# Side-chain edits in a minibinder against a Vibrionaceae transcriptional regulator

An arginine stood out in the binding site, where it was modelled hydrogen-bonding to both the backbone and a serine of the binder's first helix. It belonged to the target, a putative DNA-binding transcriptional regulator from Vibrionaceae.

Target sequence: MSSVIDKRRSGRPIIDLNTRQLLINNARELFSVMTYDKVSTRMIAQKSGINVAMIRYYFNSKEGLFETMVRETLAPIQVLIQQLLVEKNTNSLCELMRTYYRVMTVNPSFPRLIFQLMYLPNTNSQRQSMEKIFTEITQPLQHRIFEQLAQQNIIRSDLDPHLCKISFISLMVFPFIAPPSILNIQGVETNEAFFVNLLEHNLKVITGGLLLPLKESL

Starting minibinder, 67 residues: GFNREKFIDKMIELALLTDALKSIPGITEEEFKKEIEKYAKENFTTEKEKELFEKNKQFYIDIFKSN

Predicted structure:
């Protein structure tokens, strides 16, 4: 992220986008290798070479920095969900799956972080923050988009659009939240090459099916 | 002509810009709108890009205004 867009004329504080981004990147790294409670704003600031006061300035709190890090990591997915809402077609649906795979492959510790938070009690504030962010990002994927795809005859008339949505989400999400040991038992090594191949496979499945059609009575 | 991959990359860049602008203490919605219009003028030059940006403009405003 460039810092060139941070100047203001009105006497408002100028933001240094490089400093802000460095704090976000180092926060992501620390949260990926330590539990949330063990990461402090002083650790993030020290790793960044930045005064700890700048974390309060840009993010208000450790929680604010954490939420910003999550939102920025998921921003490409949020944009592609929005594009699916604007242009409801096969290409937009496939682009969403491609973007999801790219984000999770480039950020390999992020699915683990999300998953750890989802096991916390529902009274935990970080779990609540994550659930709020997911709800906001995925809200356009309500029944309306998949219903509209069905109305346009993009989804087969013999399928329930709501169940199509769940199948689509499953193909997108499961490979990244599945414990690697479960996949290793099935002979799968979860490396970058595997996820590239799985994406192309799943794009074929959603556009053409997994099984060949059964012929009606012989 | 219209390049969809380039357009999508710019839409993602704009979402990241929106989050950055939102973090500026005291930034107003009007200041934010001026920045995204400036970005759009510089980056969305074909009629298709301009049309798609206008359909998505409220999305960015909603991100800016969210808690």
């Amino acid at each position: 992220m460039s810092s060139v867009i941070d100047k203001r004329r009105s006497g408002r504080p100028i933001i240094d986008l490089n400093t802000r981004q460095l704090l976000i990147n180092n926060a992501r790294e620390l949260f990926s290798v330590m539990t949330y409670d063990k990461v402090s704003t002083r650790m993030i600031a020290q790793k960044s070479g930045i005064n700890v006061a700048m974390i309060r300035y840009y993010f208000n709190s450790k929680e604010g920095l954490f939420e910003t890090m999550v939102r920025e990591t998921l921003a490409p997915i949020q944009v592609l969900i929005q594009q699916l809402l604007v242009e409801k077609n096969t290409n937009s649906l496939c682009e969403l799956m491609r973007t999801y795979y790219r984000v999770m492959t480039v950020n390999p510790s992020f699915p683990r972080l999300i998953f750890q938070l989802m096991y916390l009690p529902n009274t935990n504030s970080q779990r609540q923050s994550m659930e709020k962010i997911f709800t906001e990002i995925t809200q356009p994927l309500q029944h309306r988009i998949f219903e509209q795809l069905a109305q346009q005859n993009i989804i087969r008339s013999d399928l329930d659009p709501h169940l199509c949505k769940i199948s689509f989400i499953s193909l997108m999400v499961f490979p990244f939240i599945a414990p690697p040991s479960i996949l290793n038992i099935q002979g799968v090594e979860t490396n970058e090459a595997f996820f590239v191949n799985l994406l192309e496979h799943n794009l074929k499945v959603i556009t053409g099916g997994l099984l060949l059609p059964l012929k009606e009575s012989l | 002509g219209f390049n969809r991959e380039k357009f999508i990359d710019k839409m993602i860049e704009l979402a990241l810009l929106t989050d950055a602008l939102k973090s500026i203490p005291g930034i107003t919605e009007e200041e934010f709108k001026k920045e995204i219009e400036k970005y759009a003028k510089e980056n969305f030059t074909t009629e298709k890009e301009k049309e798609l940006f206008e359909k998505n403009k409220q999305f960015y405003i909603d991100i800016f205004k969210s808690n």

Binder helix 1 ran from target Glu87 and Glu95, past the nonpolar Leu80, Val79 and Pro76, to that arginine, Arg20. Binder helix 3 lay alongside, near target Gln78, Gln82 and Gln83.

All structures and outcomes here came from prediction, not from measurement. Each variant carried one binder edit and was compared with the working design, the best obtained up to that point.

## 1. Ile27→Phe

Binder Ile27, in the loop after helix 1, only grazed target Arg12. The predicted outcome of Ile27→Phe for target engagement was an improvement, and the edit was kept. Phe27 made no stable target contact in this model, so the contacts did not explain the gain.

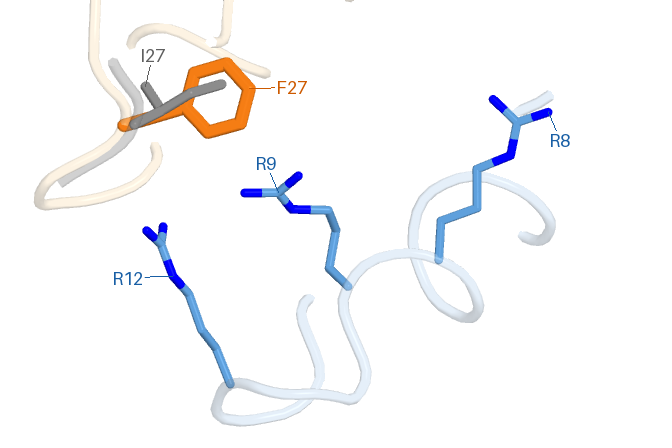
Ile27→Phe, with the old side chain in gray, the new one in orange, and target Arg8, Arg9 and Arg12 in blue. Each close-up shows one of several predicted models, with close polar atoms joined by dashes; the text goes by what most predictions agree on, which may be fewer bonds.

## 2. Glu31→Ser

Glu31, in binder helix 2, had formed a salt bridge with target Arg12 at the start but had no lasting partner in the working design. As a result of Glu31→Ser, predicted affinity increased, and the edit was carried forward. Ser31 also lacked a stable target contact. Removing a charge that no longer paired with the target may have helped.

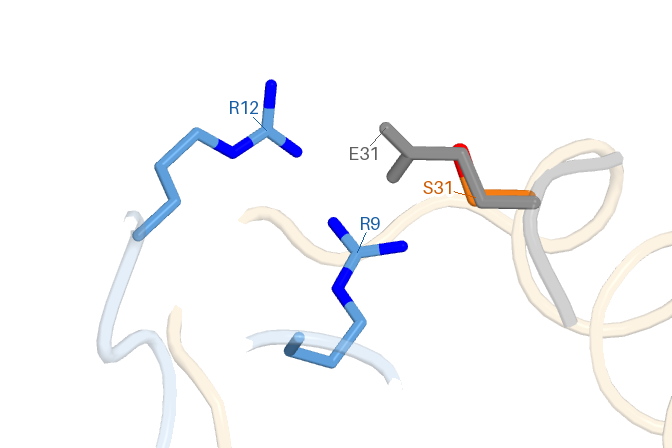
Glu31→Ser beside target Arg9 and Arg12.

## 3. Asn56→Ser

Asn56, in binder helix 3, hydrogen-bonded to target Gln82 and Gln83. In the prediction, the Asn56→Ser variant seemed to bind far less strongly than the working design, and it was dropped. Serine kept the bond to Gln83 but not to Gln82, and binder Phe59 lost contact with target Val79. The longer amide probably bridged the glutamines and helped seat helix 3.

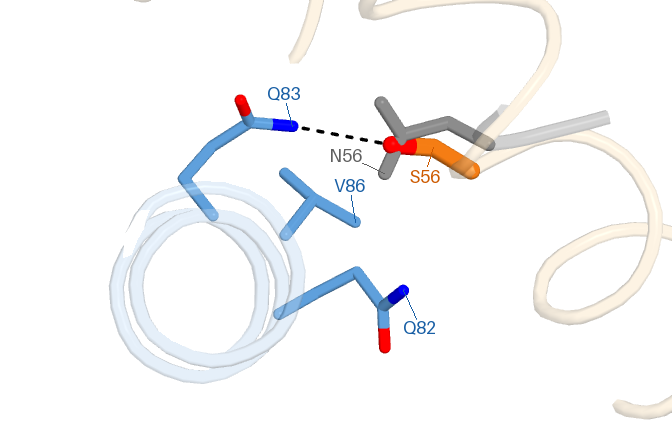
Asn56→Ser with target Gln82, Gln83 and Val86.

## 4. Glu42→Gln

Glu42, in binder helix 2, had no persistent target contact. Computed against the working design, Glu42→Gln was essentially flat for binding and was not kept. The neutral amide gained a hydrogen bond to the backbone of target Met1, but a bond to a possibly mobile chain end may have been worth little.

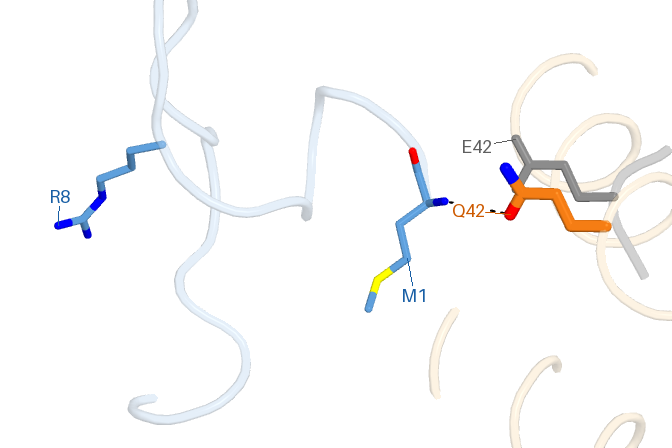
Glu42→Gln near target Met1 and Arg8.

## 5. Lys38→Ala

Lys38, also in binder helix 2, did not consistently reach the target. The modelled outcome of Lys38→Ala was no real change in engagement, so lysine stayed. Alanine made no stable contact either, suggesting that the long, charged side chain had contributed little.

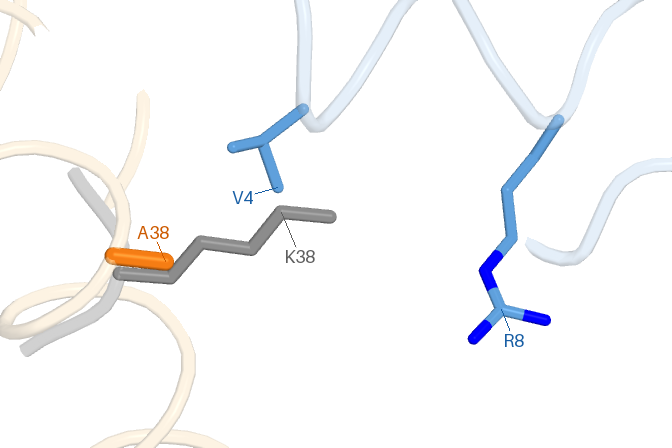
Lys38→Ala with target Val4 and Arg8.

## 6. Phe59→His

Phe59, in binder helix 3, rested against target Gln78, Val79 and Gln82. With Phe59→His, predicted affinity decreased sharply, and the edit was rejected. Histidine retained only the contact with Gln82. Its smaller, more polar ring was probably a poor cover for the nonpolar Val79.

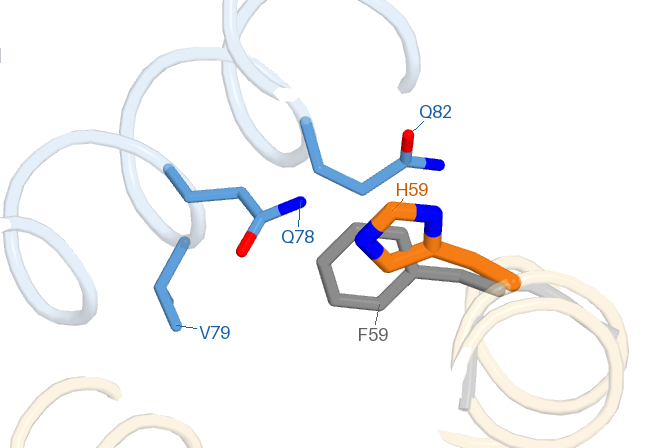
Phe59→His facing target Gln78, Val79 and Gln82.

## 7. Asp19→Tyr

Asp19, in binder helix 1, made a backbone hydrogen bond to target Arg20 and lay against target Glu72, bringing like charges together. The Asp19→Tyr variant was predicted to bind more strongly and became the working design.

Tyr19 preserved the backbone bond, lay across target Arg71, Glu72 and Ala75, and hydrogen-bonded to target Gln78. Binder Ile12 also gained contact with target Leu80. Relief of charge repulsion, burial of a broad ring and the new hydrogen bond could each have contributed, and this edit did not separate them.

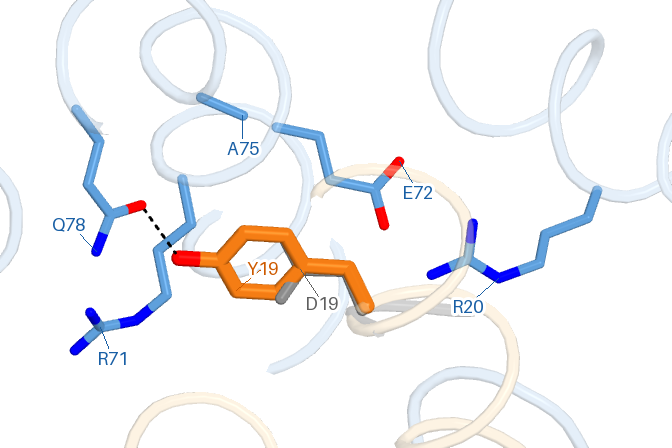
Asp19→Tyr among target Arg20, Arg71, Glu72, Ala75 and Gln78.

## 8. Ala20→Asn

Ala20, in binder helix 1, sat against target Arg20. Relative to the working design, Ala20→Asn was computed to be negative for binding and was discarded. Asparagine added a hydrogen bond to Arg20 and contact with target Ile15, while binder Leu17 reached target Ile5. However, binder Ser23 parted from target Tyr58, and binder Glu35 lost its bond to target Ser3. The cost of accommodating a larger, polar group that favors helices less than alanine may have outweighed the added contacts.

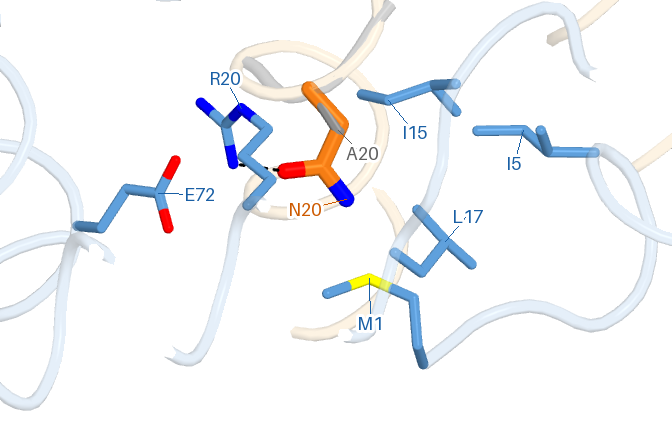
Ala20→Asn with nearby target residues, including Ile5, Ile15 and Arg20.

## 9. Phe59→His

This helix 3 edit recurred with Tyr19 now in the binder, where Phe59 still touched target Gln78, Val79 and Gln82. The predicted outcome for engagement was a large loss, and phenylalanine stayed. Histidine reached Gln78 and Gln82 but not Val79. Binder Ile8 also separated from target Gln83, and binder Asn56 lost its bond to Gln82. Both histidine variants gave up Val79, pointing to that nonpolar contact as a likely need.

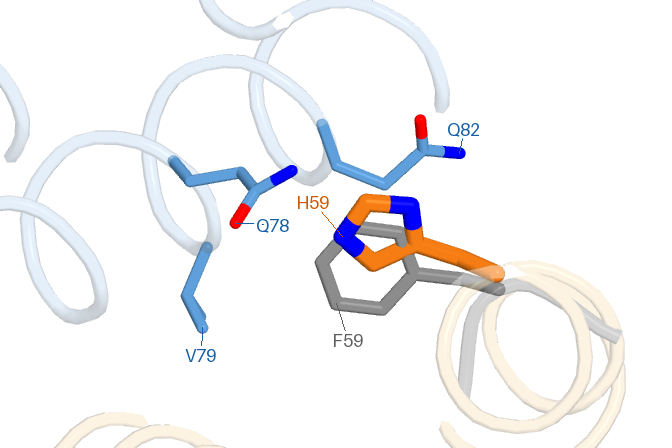
Phe59→His in the Tyr19-containing binder, with target Gln78, Val79 and Gln82.

## 10. Glu35→His

Glu35, in binder helix 2, hydrogen-bonded to target Ser3 and leaned on target Val4. After Glu35→His, predicted affinity held about level, and the edit was not adopted. Histidine bonded to target Asp6 instead, and binder Ser23 lost contact with target Tyr58. One polar interaction may simply have replaced another of similar value.

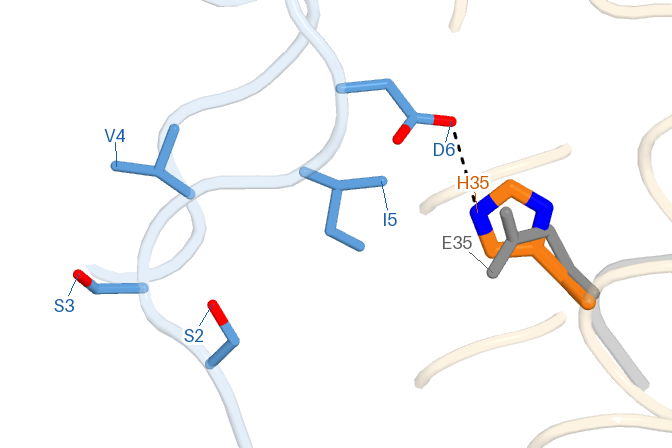
Glu35→His beside target Ser2, Ser3, Val4, Ile5 and Asp6.

## 11. Lys38→Arg

In the current working design, Lys38 of binder helix 2 touched target Ser3. The modelled Lys38→Arg variant seemed to bind about as strongly and was set aside. Arginine kept the positive charge but only brushed target Ser2 and Ser3. As with alanine earlier, binding appeared to depend little on this side chain.

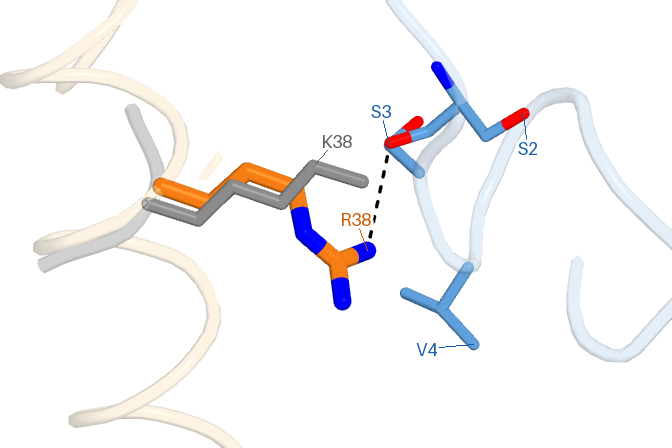
Lys38→Arg near target Ser2, Ser3 and Val4.

## 12. Ile36→Val

Ile36, in binder helix 2, had no regular partner on the target. The computed comparison of Ile36→Val with the working design was roughly flat, and isoleucine remained. The smaller valine had no partner either. The contacts of binder Ser23 with target Tyr58 and binder Glu35 with target Ser3 lapsed, suggesting that their loss alone did not explain the Ala20→Asn result.

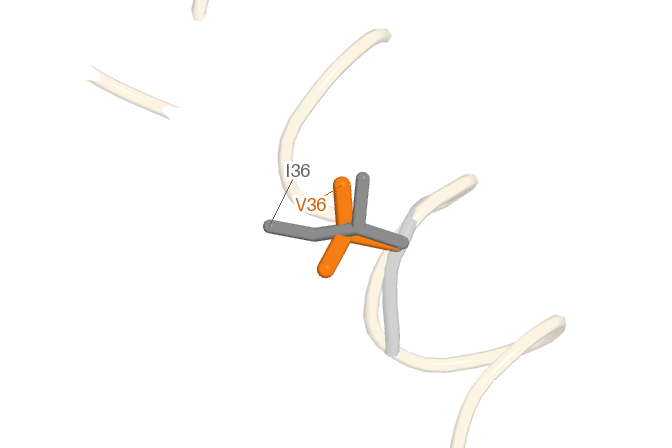
Ile36→Val, with no target residue near enough to be shown.

## 13. Met11→Leu

Met11, in binder helix 1, made glancing contact with target Val79 and Gln83. The expected outcome of Met11→Leu for engagement was no appreciable change, and the edit was not retained. Leucine settled against Gln83, while hydrogen bonds from binder Glu35 to target Ser3 and binder Asn56 to target Gln82 disappeared. Closer packing may have offset those losses.

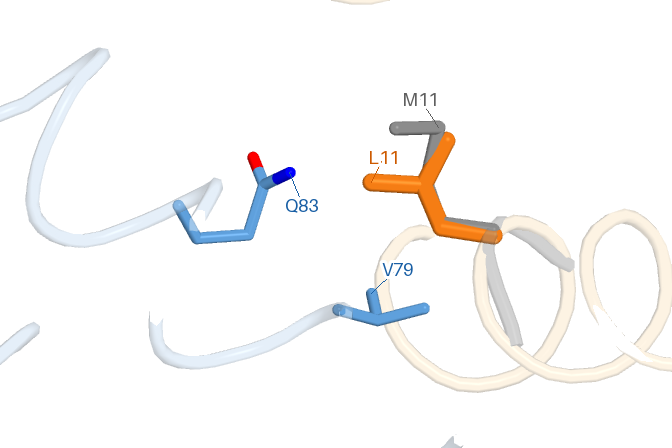
Met11→Leu with target Val79 and Gln83.

## 14. Glu35→Asn

This edit put a shorter, neutral amide in place of the binder helix 2 glutamate that met target Ser3 and Val4. Predicted affinity held roughly steady as a result, leaving the working design unchanged. Asn35 only skimmed target Val4, Ile5 and Asp6. Its neighbors possibly compensated, as binder Leu17 and Tyr39 reached Val4 and binder Lys38 bonded to the backbone of Ser3.

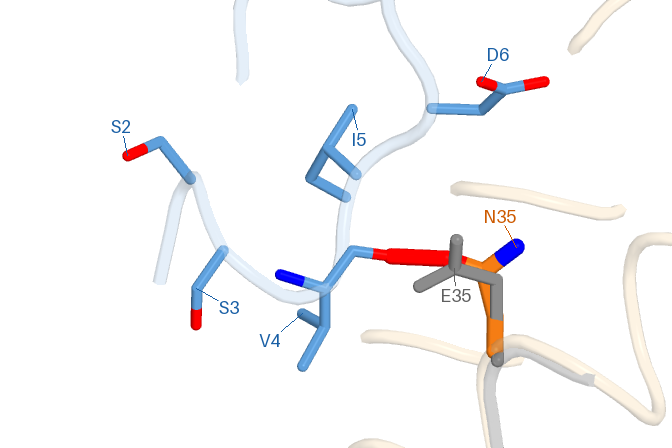
Glu35→Asn alongside the target segment from Ser2 to Asp6.

## 15. Leu16→Asp

Leu16, in binder helix 1, lay against target Glu72. The Leu16→Asp variant was predicted to bind far less strongly than the working design and was rejected. The binder could not be placed reliably on the target, so no new contacts could be read. A carboxylate here would probably repel Glu72 while removing nonpolar surface from the middle of the interface.

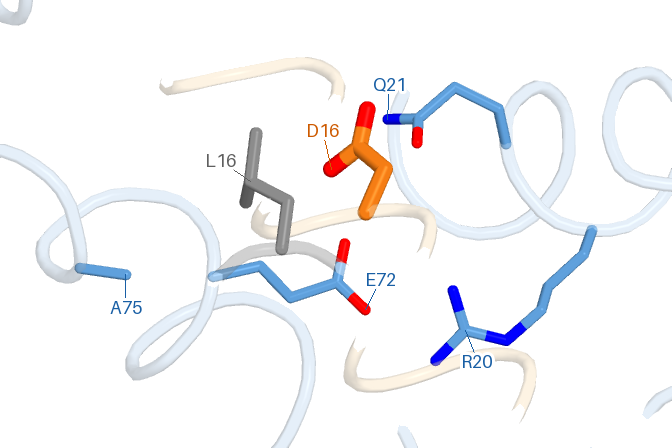
Leu16→Asp with target Arg20, Gln21, Glu72 and Ala75.

## 16. Glu35→Phe

An aromatic ring replaced binder Glu35, the helix 2 partner of target Ser3 and Val4. Computed against the working design, the edit was about neutral for binding and was not carried forward. Phenylalanine kept the Val4 contact but could not hydrogen-bond to Ser3, and binder Ile8 lost contact with target Gln83. Together with histidine and asparagine, it suggested a position with little chemical preference.

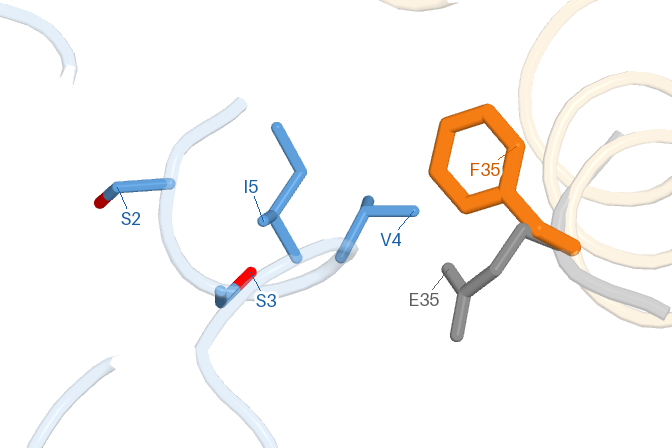
Glu35→Phe near target Ser2, Ser3, Val4 and Ile5.

## 17. Phe59→Tyr

This edit added a hydroxyl to the binder helix 3 ring that covered target Gln78, Val79 and Gln82. The predicted outcome for engagement was a loss, and Phe59 was retained. Tyrosine hydrogen-bonded to Gln78 and still touched Gln82, but left Val79. Binder Ile12 also lost target Leu80, and binder Tyr19 lost target Ala75. As with histidine, a more polar ring apparently sacrificed nonpolar packing, which the new bond did not repay.

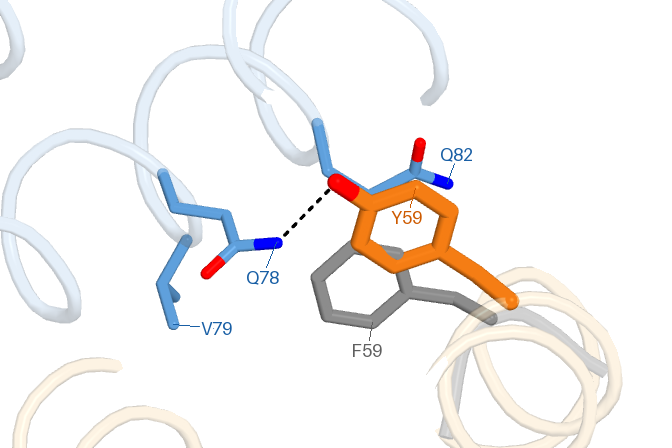
Phe59→Tyr facing target Gln78, Val79 and Gln82.

## 18. Phe7→Met

Phe7, in binder helix 1, was only marginally in contact with target Gln83. Following Phe7→Met, computed affinity stayed about the same, and the edit was not kept. Met7 had no lasting target contact. Binder Ile8 exchanged target Gln83 for Glu95, binder Met11 settled against target Val79 and Gln83, and binder Glu35 lost its bond to target Ser3. These shifts may have cancelled out.

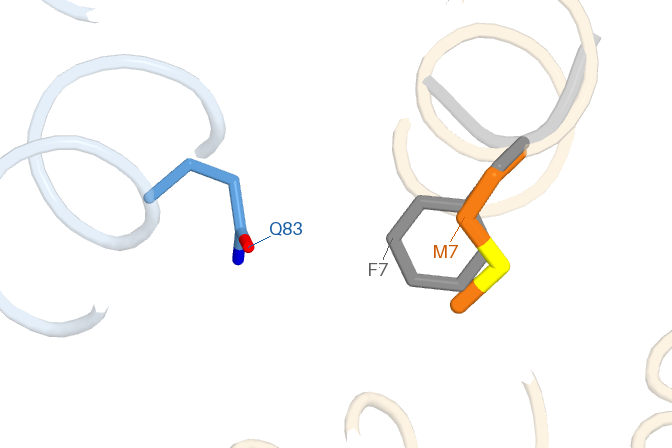
Phe7→Met beside target Gln83.

## The resulting design

The best design carried Ile27→Phe + Glu31→Ser + Asp19→Tyr. Its predicted binding was far better than that of the starting design, and its interface was modelled with confidence.

Final sequence: GFNREKFIDKMIELALLTYALKSIPGFTEESFKKEIEKYAKENFTTEKEKELFEKNKQFYIDIFKSN

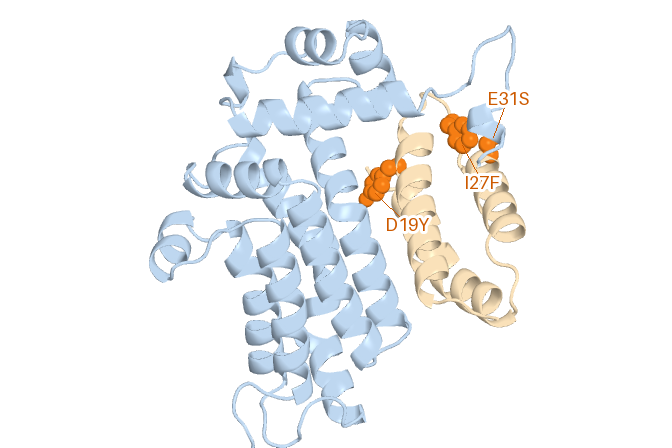
The whole final complex, with the target in pale blue, the binder in pale orange, and binder Tyr19, Phe27 and Ser31 as orange spheres.

## What the predictions favored

Binder helices 1 and 3 carried most of the modelled interface. In helix 1, the predictions favored nonpolar leucine at position 16, small alanine at 20 beside target Arg20, and tyrosine at 19 to cover target Arg71, Glu72 and Ala75 and bond to Gln78. Binder Arg4 formed salt bridges with target Glu87 and Glu95, and binder Ile8 and Ile12 covered the patch around target Leu80, although these positions were never edited.

In helix 3, the predictions favored an asparagine amide at 56, between target Gln82 and Gln83, and a nonpolar phenylalanine ring at 59, over target Val79. Elsewhere in the binder, Phe27, which touched target Val4 in the final model, and Ser31 were preferred for less certain reasons. Binder positions 7, 11, 35, 36, 38 and 42 tolerated the edits tried without benefit.

The models argued against acidic side chains at binder positions 16 and 19 near target Glu72, a larger polar residue at 20, a shorter one at 56, and polar rings at 59. An added hydrogen bond did not by itself ensure better predicted binding, particularly when nonpolar packing was lost in exchange.